The target is a protein-glutamate methylesterase from the Cyanobacteriota/Melainabacteria group.

Target sequence: MSYKLIIIGSSLGGLSATKTLLAGLDDNCVIPIVLVQHREQKAESSMDNLLTNMIQRYTRRRIEEAEDKTPLKFNCIYLAPADYHLLIERECIALSADEPVTYARPSIDVAFDSAARTYGSSVICVVLTGASRDGADGAASVEARGGLVIIQDPLTAEKDTLPRSAVSATKHARVMHLDEIGPFVSNIVREGGASNATRATG

Starting minibinder sequence: MDPEIQRFLSLAVADLGPGDGEEPTDEQREIMFDFAVTYFEQKGLSPDAARAEAREAVREMVRLIREYIAQ

The predicted pose of the binder on its target:
Amino acid sequence: MSYKLIIIGSSLGGLSATKTLLAGLDDNCVIPIVLVQHREQKAESSMDNLLTNMIQRYTRRRIEEAEDKTPLKFNCIYLAPADYHLLIERECIALSADEPVTYARPSIDVAFDSAARTYGSSVICVVLTGASRDGADGAASVEARGGLVIIQDPLTAEKDTLPRSAVSATKHARVMHLDEIGPFVSNIVREGGASNATRATG
Amino acid sequence: MDPEIQRFLSLAVADLGPGDGEEPTDEQREIMFDFAVTYFEQKGLSPDAARAEAREAVREMVRLIREYIAQ
Repeated sequence: MSYKLIIIGSSLGGLSATKTLLAGLDDNCVIPIVLVQHREQKAESSMDNLLTNMIQRYTRRRIEEAEDKTPLKFNCIYLAPADYHLLIERECIALSADEPVTYARPSIDVAFDSAARTYGSSVICVVLTGASRDGADGAASVEARGGLVIIQDPLTAEKDTLPRSAVSATKHARVMHLDEIGPFVSNIVREGGASNATRATG
Repeated sequence: MDPEIQRFLSLAVADLGPGDGEEPTDEQREIMFDFAVTYFEQKGLSPDAARAEAREAVREMVRLIREYIAQ
């Protein structure tokens, strides 16, 4: 069991939750991370890279805002840009300017579903705090394709609508206290990588 | 408070802060502070000056939110 992608979905309270998650990740957890945080439209050009520069304060991994055809590289975090849907393709990111899904661009459901379809059982999907259910159906898609779904315990979430919806939409997702998610992900990536790394060298 | 940072914090509260009718939590205030520090550092302020400006910006934004809630 070898994981190739971590994809994280959040909205209200999501940056605080992401800060905690990143602080708990082992520096040796090097698989690509895609962060789908609900955002308002980019109205202020003087704010270029402000969000990525702020998140960069929480991690030694290189963080960048995704562009169309951005390659998925080890030890990198990719932030979904405002006003586009982020799609996971084989070894890269695609951006779509198609119509909003209900009330969100980027939509967490769209991103999770594309990750599930492209990477299947190699996906770790993390559902954090959020004020709407966008992400719950995508989490179910990841689970249905054999990926691992981790849901922030609704009791630790600033807004529990998304976590509760994701619990309801999935059957075997792991519900975890926010503080435990980073260490848990680091451990399973290390253990899965160790098993598959011995095969990869052969 | 710089009108540009006030507009910025208003947008950040809409995306990253409390829902309507709620006061910011301590954790939300920390995120607002980190945003403001990052903003002022990008404008060229030293780390100490950026933190000082960020404290004032966040304090004023919280005051405006409380004033809005009280109505």

All structures here are generated by modelling, and every effect on binding is predicted from them, not measured.

The first trial makes the replacement D34E in the binder's second helix, and it underperforms in silico against the starting design, which remains the reference. Glutamate keeps the negative charge and extends it by one methylene group. Neither design settles into a reliable position on the target, so contacts cannot explain the difference.

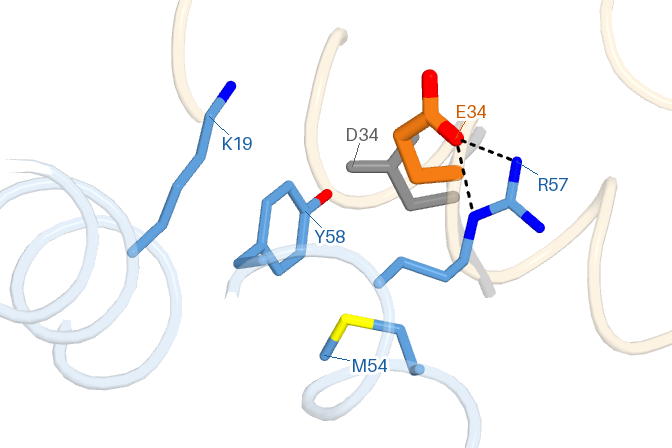
Binder replacement D34E is shown with target K19, M54, R57 and Y58, with the old side chain in gray, the new one in orange and target residues in blue. Here and below, any dashes link polar atoms that lie close in one sampled model; the text follows the consensus of the predictions, so the two can differ.

E27Y, earlier in the same helix, is predicted to be damaging and is set aside. Exchanging a carboxylate for an aromatic ring offers more surface to bury, but the binder's placement stays uncertain, and no partner for the ring can be identified.

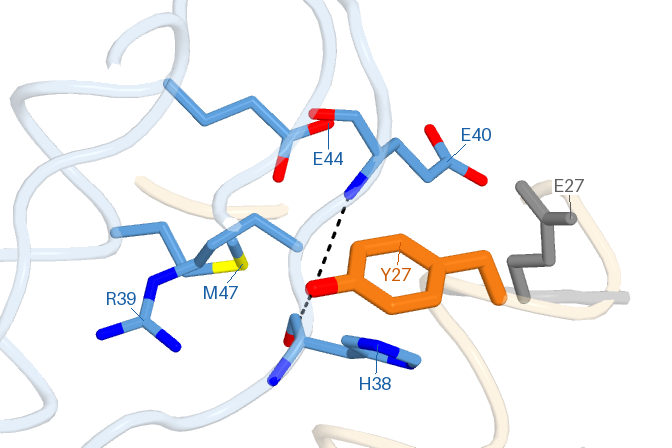
E27Y is shown near target H38, R39, E40, E44 and M47, with the old binder superimposed on the new pose.

The combination L11R/D34N/Q42L also underperforms in silico. It adds a positive charge to the first helix, while the second loses a negative charge and trades a polar amide for a hydrocarbon. No dependable binding mode emerges, and the effects of the individual replacements cannot be separated.

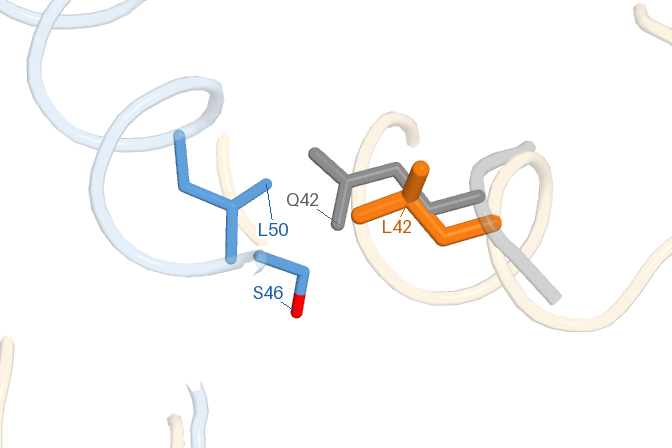
Q42L is shown with target S46 and L50, with the old binder overlaid on the new pose.

D26E, near the start of the second helix, is predicted to be tolerated, with no real gain or loss. The longer acid leaves the docking as ill defined as before, and the reference keeps its aspartate.

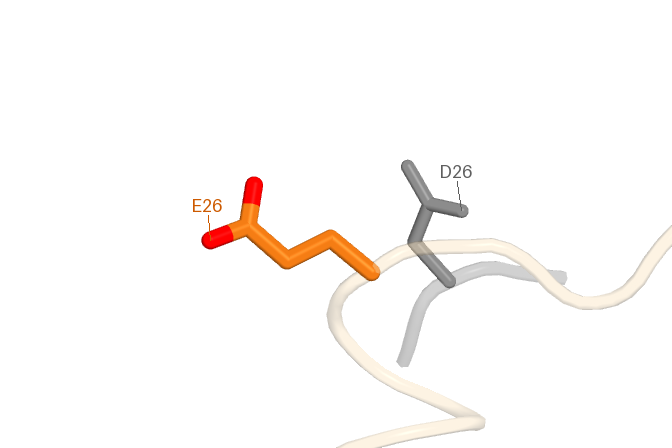
D26E is shown with no target residue close enough to be drawn.

With I31Q, the design underperforms in silico. A branched hydrophobic side chain in the second helix becomes a polar one, which is generally more costly to bury. Without a trustworthy complex for either design the cause stays open, and the starting sequence is still the reference.

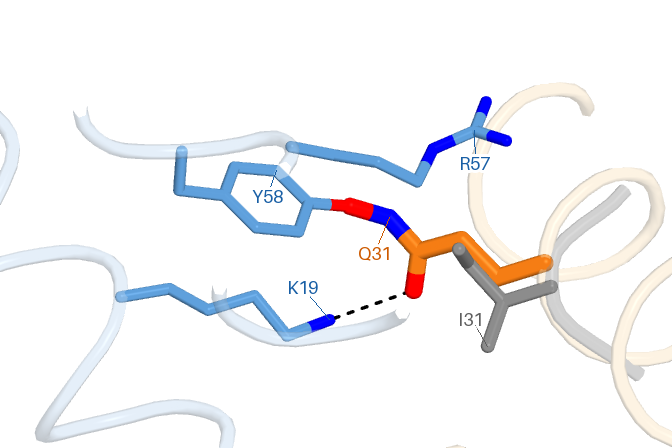
I31Q is shown with target K19, R57 and Y58, with the old binder superimposed on the new pose.

A12F, in the first helix, is predicted to be strongly advantageous and becomes the reference. The binder now adopts a defined position, with its new ring lying against target L15 and M54. Leucine and methionine form a pliable, nonpolar surface well suited to an aromatic group. The likely explanation is that phenylalanine reaches a hydrophobic patch that the methyl group of alanine cannot, anchoring the rest of the interface.

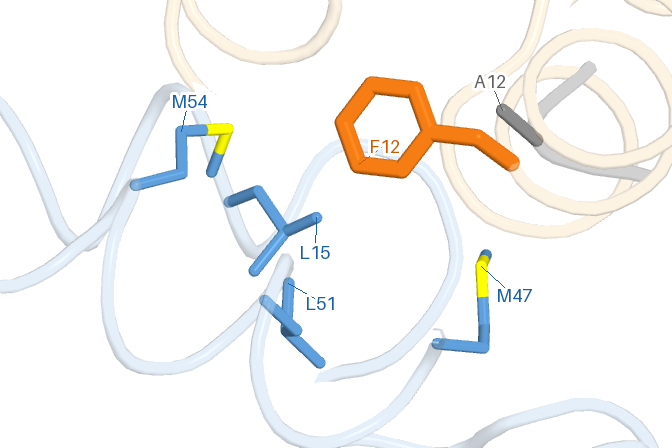
A12F is shown among target L15, M47, L51 and M54.

One helical turn away, F8L outperforms the reference in silico and is carried forward with A12F. Binder F8 rests on target M47 and L50, whereas leucine only grazes them, along with target E44 and S46. Meanwhile, binder F12 exchanges target M54 for L51, and binder D15 leaves the like charge of target E40 to pack against target Q41 and hydrogen bond to its backbone. The smaller side chain may help by letting its neighbors seat more comfortably.

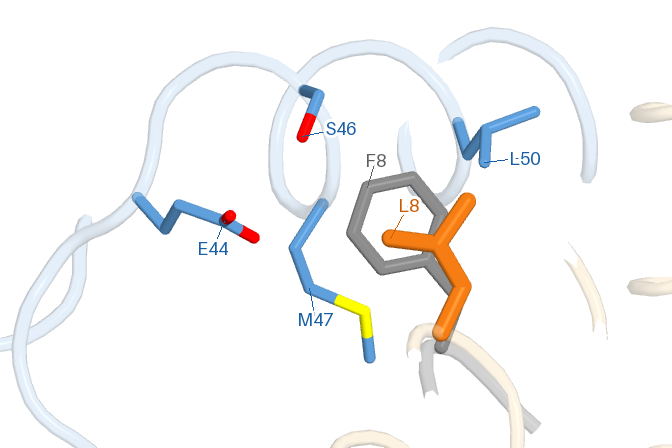
F8L is shown beside target E44, S46, M47 and L50.

The next trial, D34T, is predicted to be severely damaging, so aspartate stays. Binder D34 forms a salt bridge with target K19, lies against target M54 and Y58, and hydrogen bonds to that tyrosine. Threonine preserves the packing and the hydrogen bond but cannot form the salt bridge, which suggests that the charge pairing matters. Binder D15 also loses its bond to the backbone of target Q41, and a new hydrogen bond from binder E27 to target S16 does not compensate.

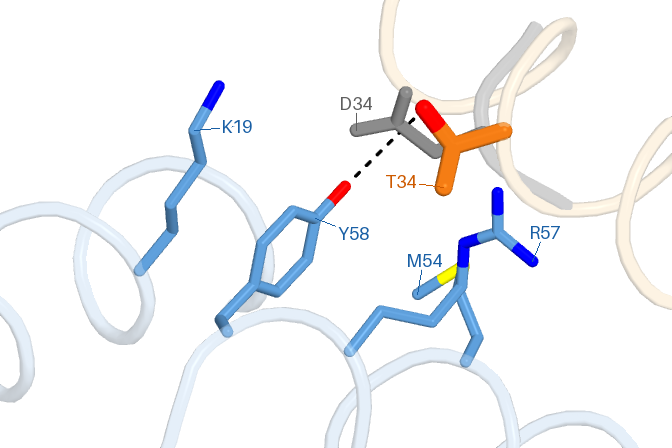
D34T is shown with target K19, M54, R57 and Y58.

A14I/E22K/Q42F underperforms in silico by a wide margin and is discarded. Binder A14 lightly touches target Q41, while isoleucine finds no lasting partner. In the binder's loop, reversing the charge at position 22 removes a salt bridge to target K159. Binder position 42 gives up a hydrogen bond to target N53 for packing against target L50. The whole binder shifts, and its D15 pairs with target K159, losing its packing on target R39 and its bonds to the backbone of target E40 and Q41. No single replacement can be assigned the blame.

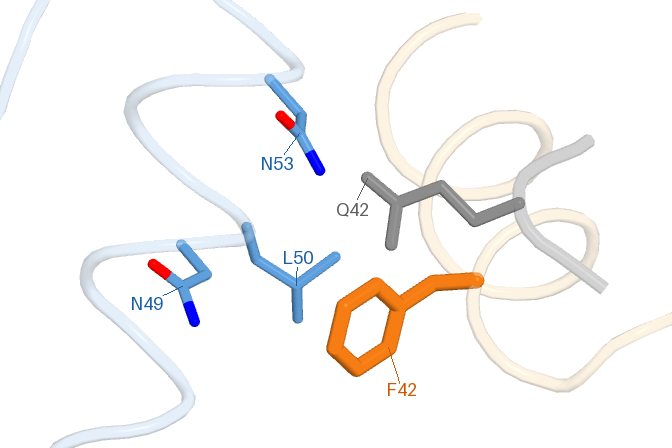
Q42F is shown near target N49, L50 and N53.

Made alone, the loop replacement E22H is predicted to be damaging, and the reference is unchanged. Histidine, mostly uncharged at neutral pH, holds no steady contact where glutamate pairs with target K159. Farther away, binder R7 trades its salt bridge with target E44 for a bond to the backbone of target S46, and binder F12 loses target L15 and M47. An acid in this loop plausibly acts as a tether that helps keep the first helix in place.

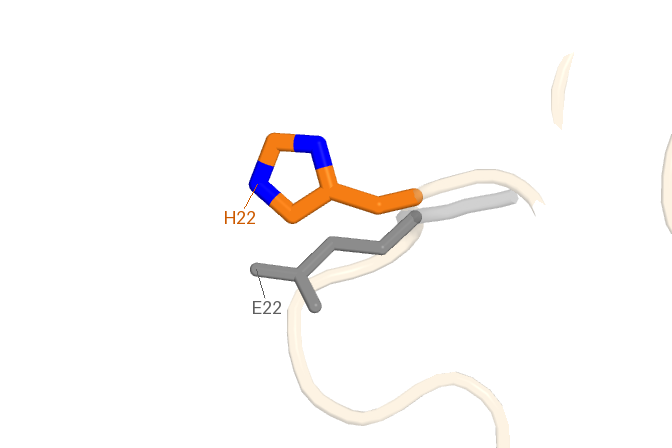
E22H is shown with the old binder overlaid on the new pose and no target residue near enough to be drawn.

L16W, in the first helix, performs about the same as the reference in silico and is not adopted. Leucine packs against target L15 and Q37, and tryptophan keeps both while reaching target R39 and L51. However, binder F35 loses target L51, and binder F12 moves from target M47 to M54. The larger ring appears to redistribute the hydrophobic packing without improving it overall.

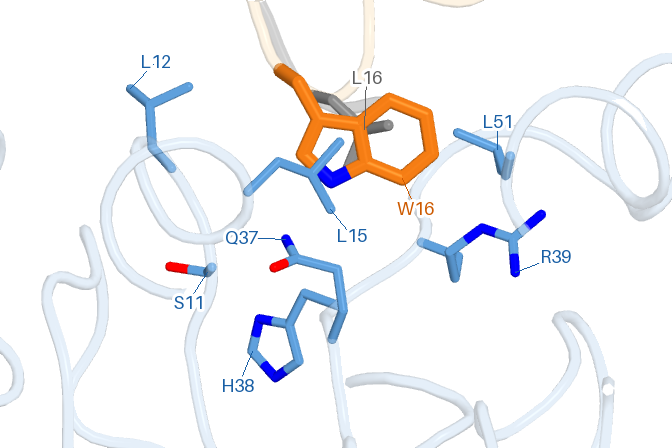
L16W is shown among target residues including L12, L15, Q37, R39 and L51.

E22D/E27N/E41Q is predicted to be advantageous, and all three replacements enter the reference. The shorter acid at binder position 22 preserves the salt bridge to target K159. Binder E27 only brushes target S16, whereas N27 hydrogen bonds to target E158, a carboxylate that suits an amide donor better than another acid. At binder position 41, a salt bridge with target R57 becomes a hydrogen bond. Binder D15 also gains a backbone-to-backbone bond with target E40. This trial alone cannot apportion the benefit.

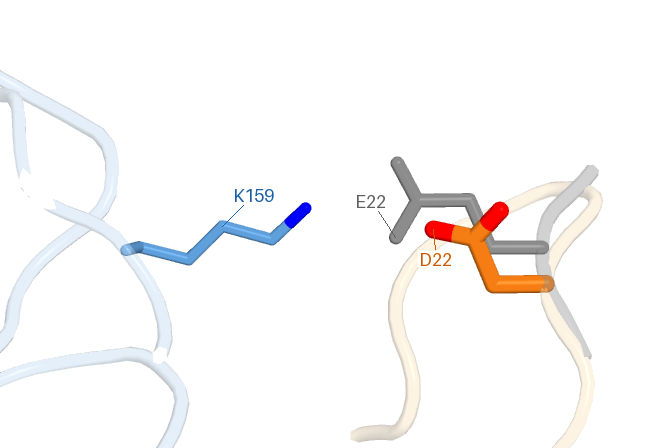
E22D is shown beside target K159.

The reversion Q41E underperforms in silico, so glutamine is retained. Glutamate restores the salt bridge to target R57, yet with binder D22 and N27 held constant, the neutral amide is the preferred partner. Contacts along the first helix also rearrange, with binder F12 exchanging target M47 for L51 and binder A14 losing target Q41. The contacts give no clear cause, although an exposed ion pair may repay little of the cost of shedding its water.

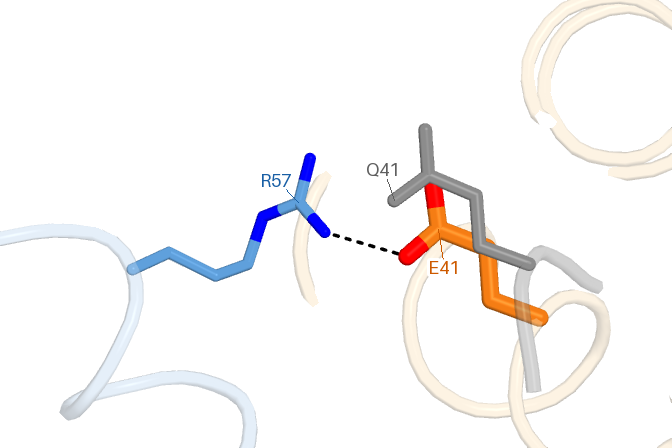
Binder replacement Q41E is shown beside target R57.

I31F is predicted to be highly damaging and is dropped. Isoleucine nestles against target L15, S16 and M54, but with phenylalanine the binder no longer has a reliable placement at all. The probable cause is size and shape: a broad, rigid ring may not fit a space that the smaller, branched side chain already fills.

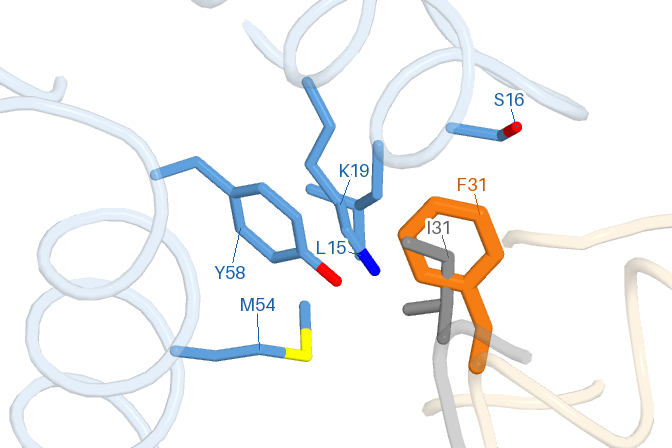
I31F is shown with target L15, S16, K19, M54 and Y58.

In the binder's loop, G19L underperforms the reference markedly in silico. Glycine makes glancing contact with target L12, while leucine establishes no persistent contact. Binder L8, L11 and A14 also lose their packing on target M47, E44 and Q41, respectively. Glycine permits backbone angles that other residues disfavor, so the loop may need it to position the first helix.

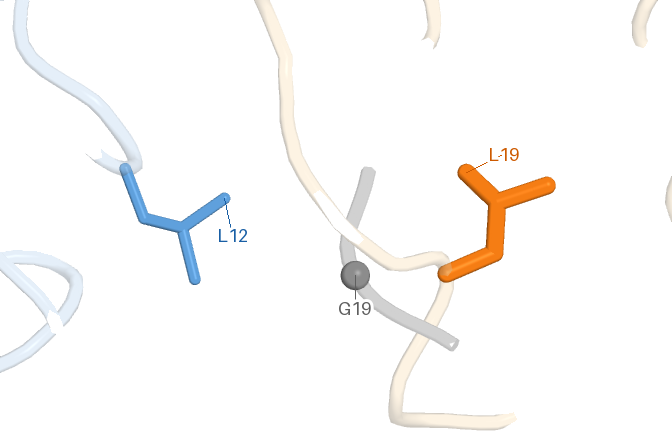
G19L is shown near target L12.

The best design overall carries F8L/A12F/E22D/E27N/E41Q. It far outperforms the starting design in silico, and its interface is modelled with confidence.

Final sequence: MDPEIQRLLSLFVADLGPGDGDEPTDNQREIMFDFAVTYFQQKGLSPDAARAEAREAVREMVRLIREYIAQ

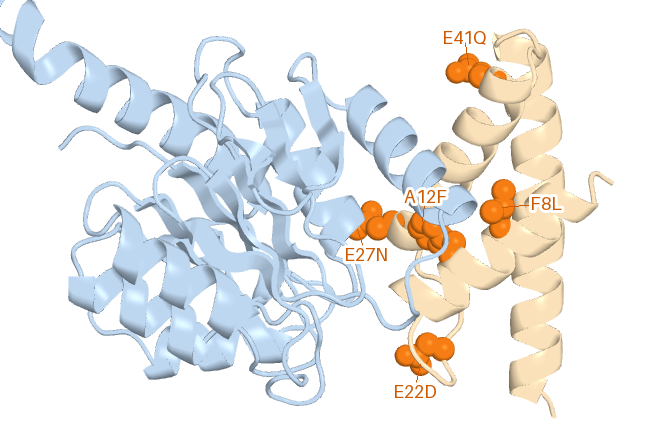
The whole final complex is shown with the target in pale blue, the binder in pale orange and the side chains that differ from the start as orange spheres.

The predictions favor a hydrophobic center of well-matched size over target L15, M47, L50, L51 and M54. On the binder, this means phenylalanine at 12, the smaller leucine at 8 and isoleucine at 31, with leucine sufficient at 16. Binder F35, T38 and Y39 complete the modelled packing, though no trial varies them.

Around that center, they favor acids at binder positions 34 and 22, facing target K19 and K159, and neutral glutamine at 41, facing target R57. The model also pairs the amides of binder N27 and Q42 with target E158 and N53, and binder D15 with target R39 and the adjoining backbone, although none of these contributions is isolated. The changes they disfavor are added bulk at binder positions 19 and 31, loss of negative charge at 22 or 34, and a return to an acid at 41, even though it offers a salt bridge.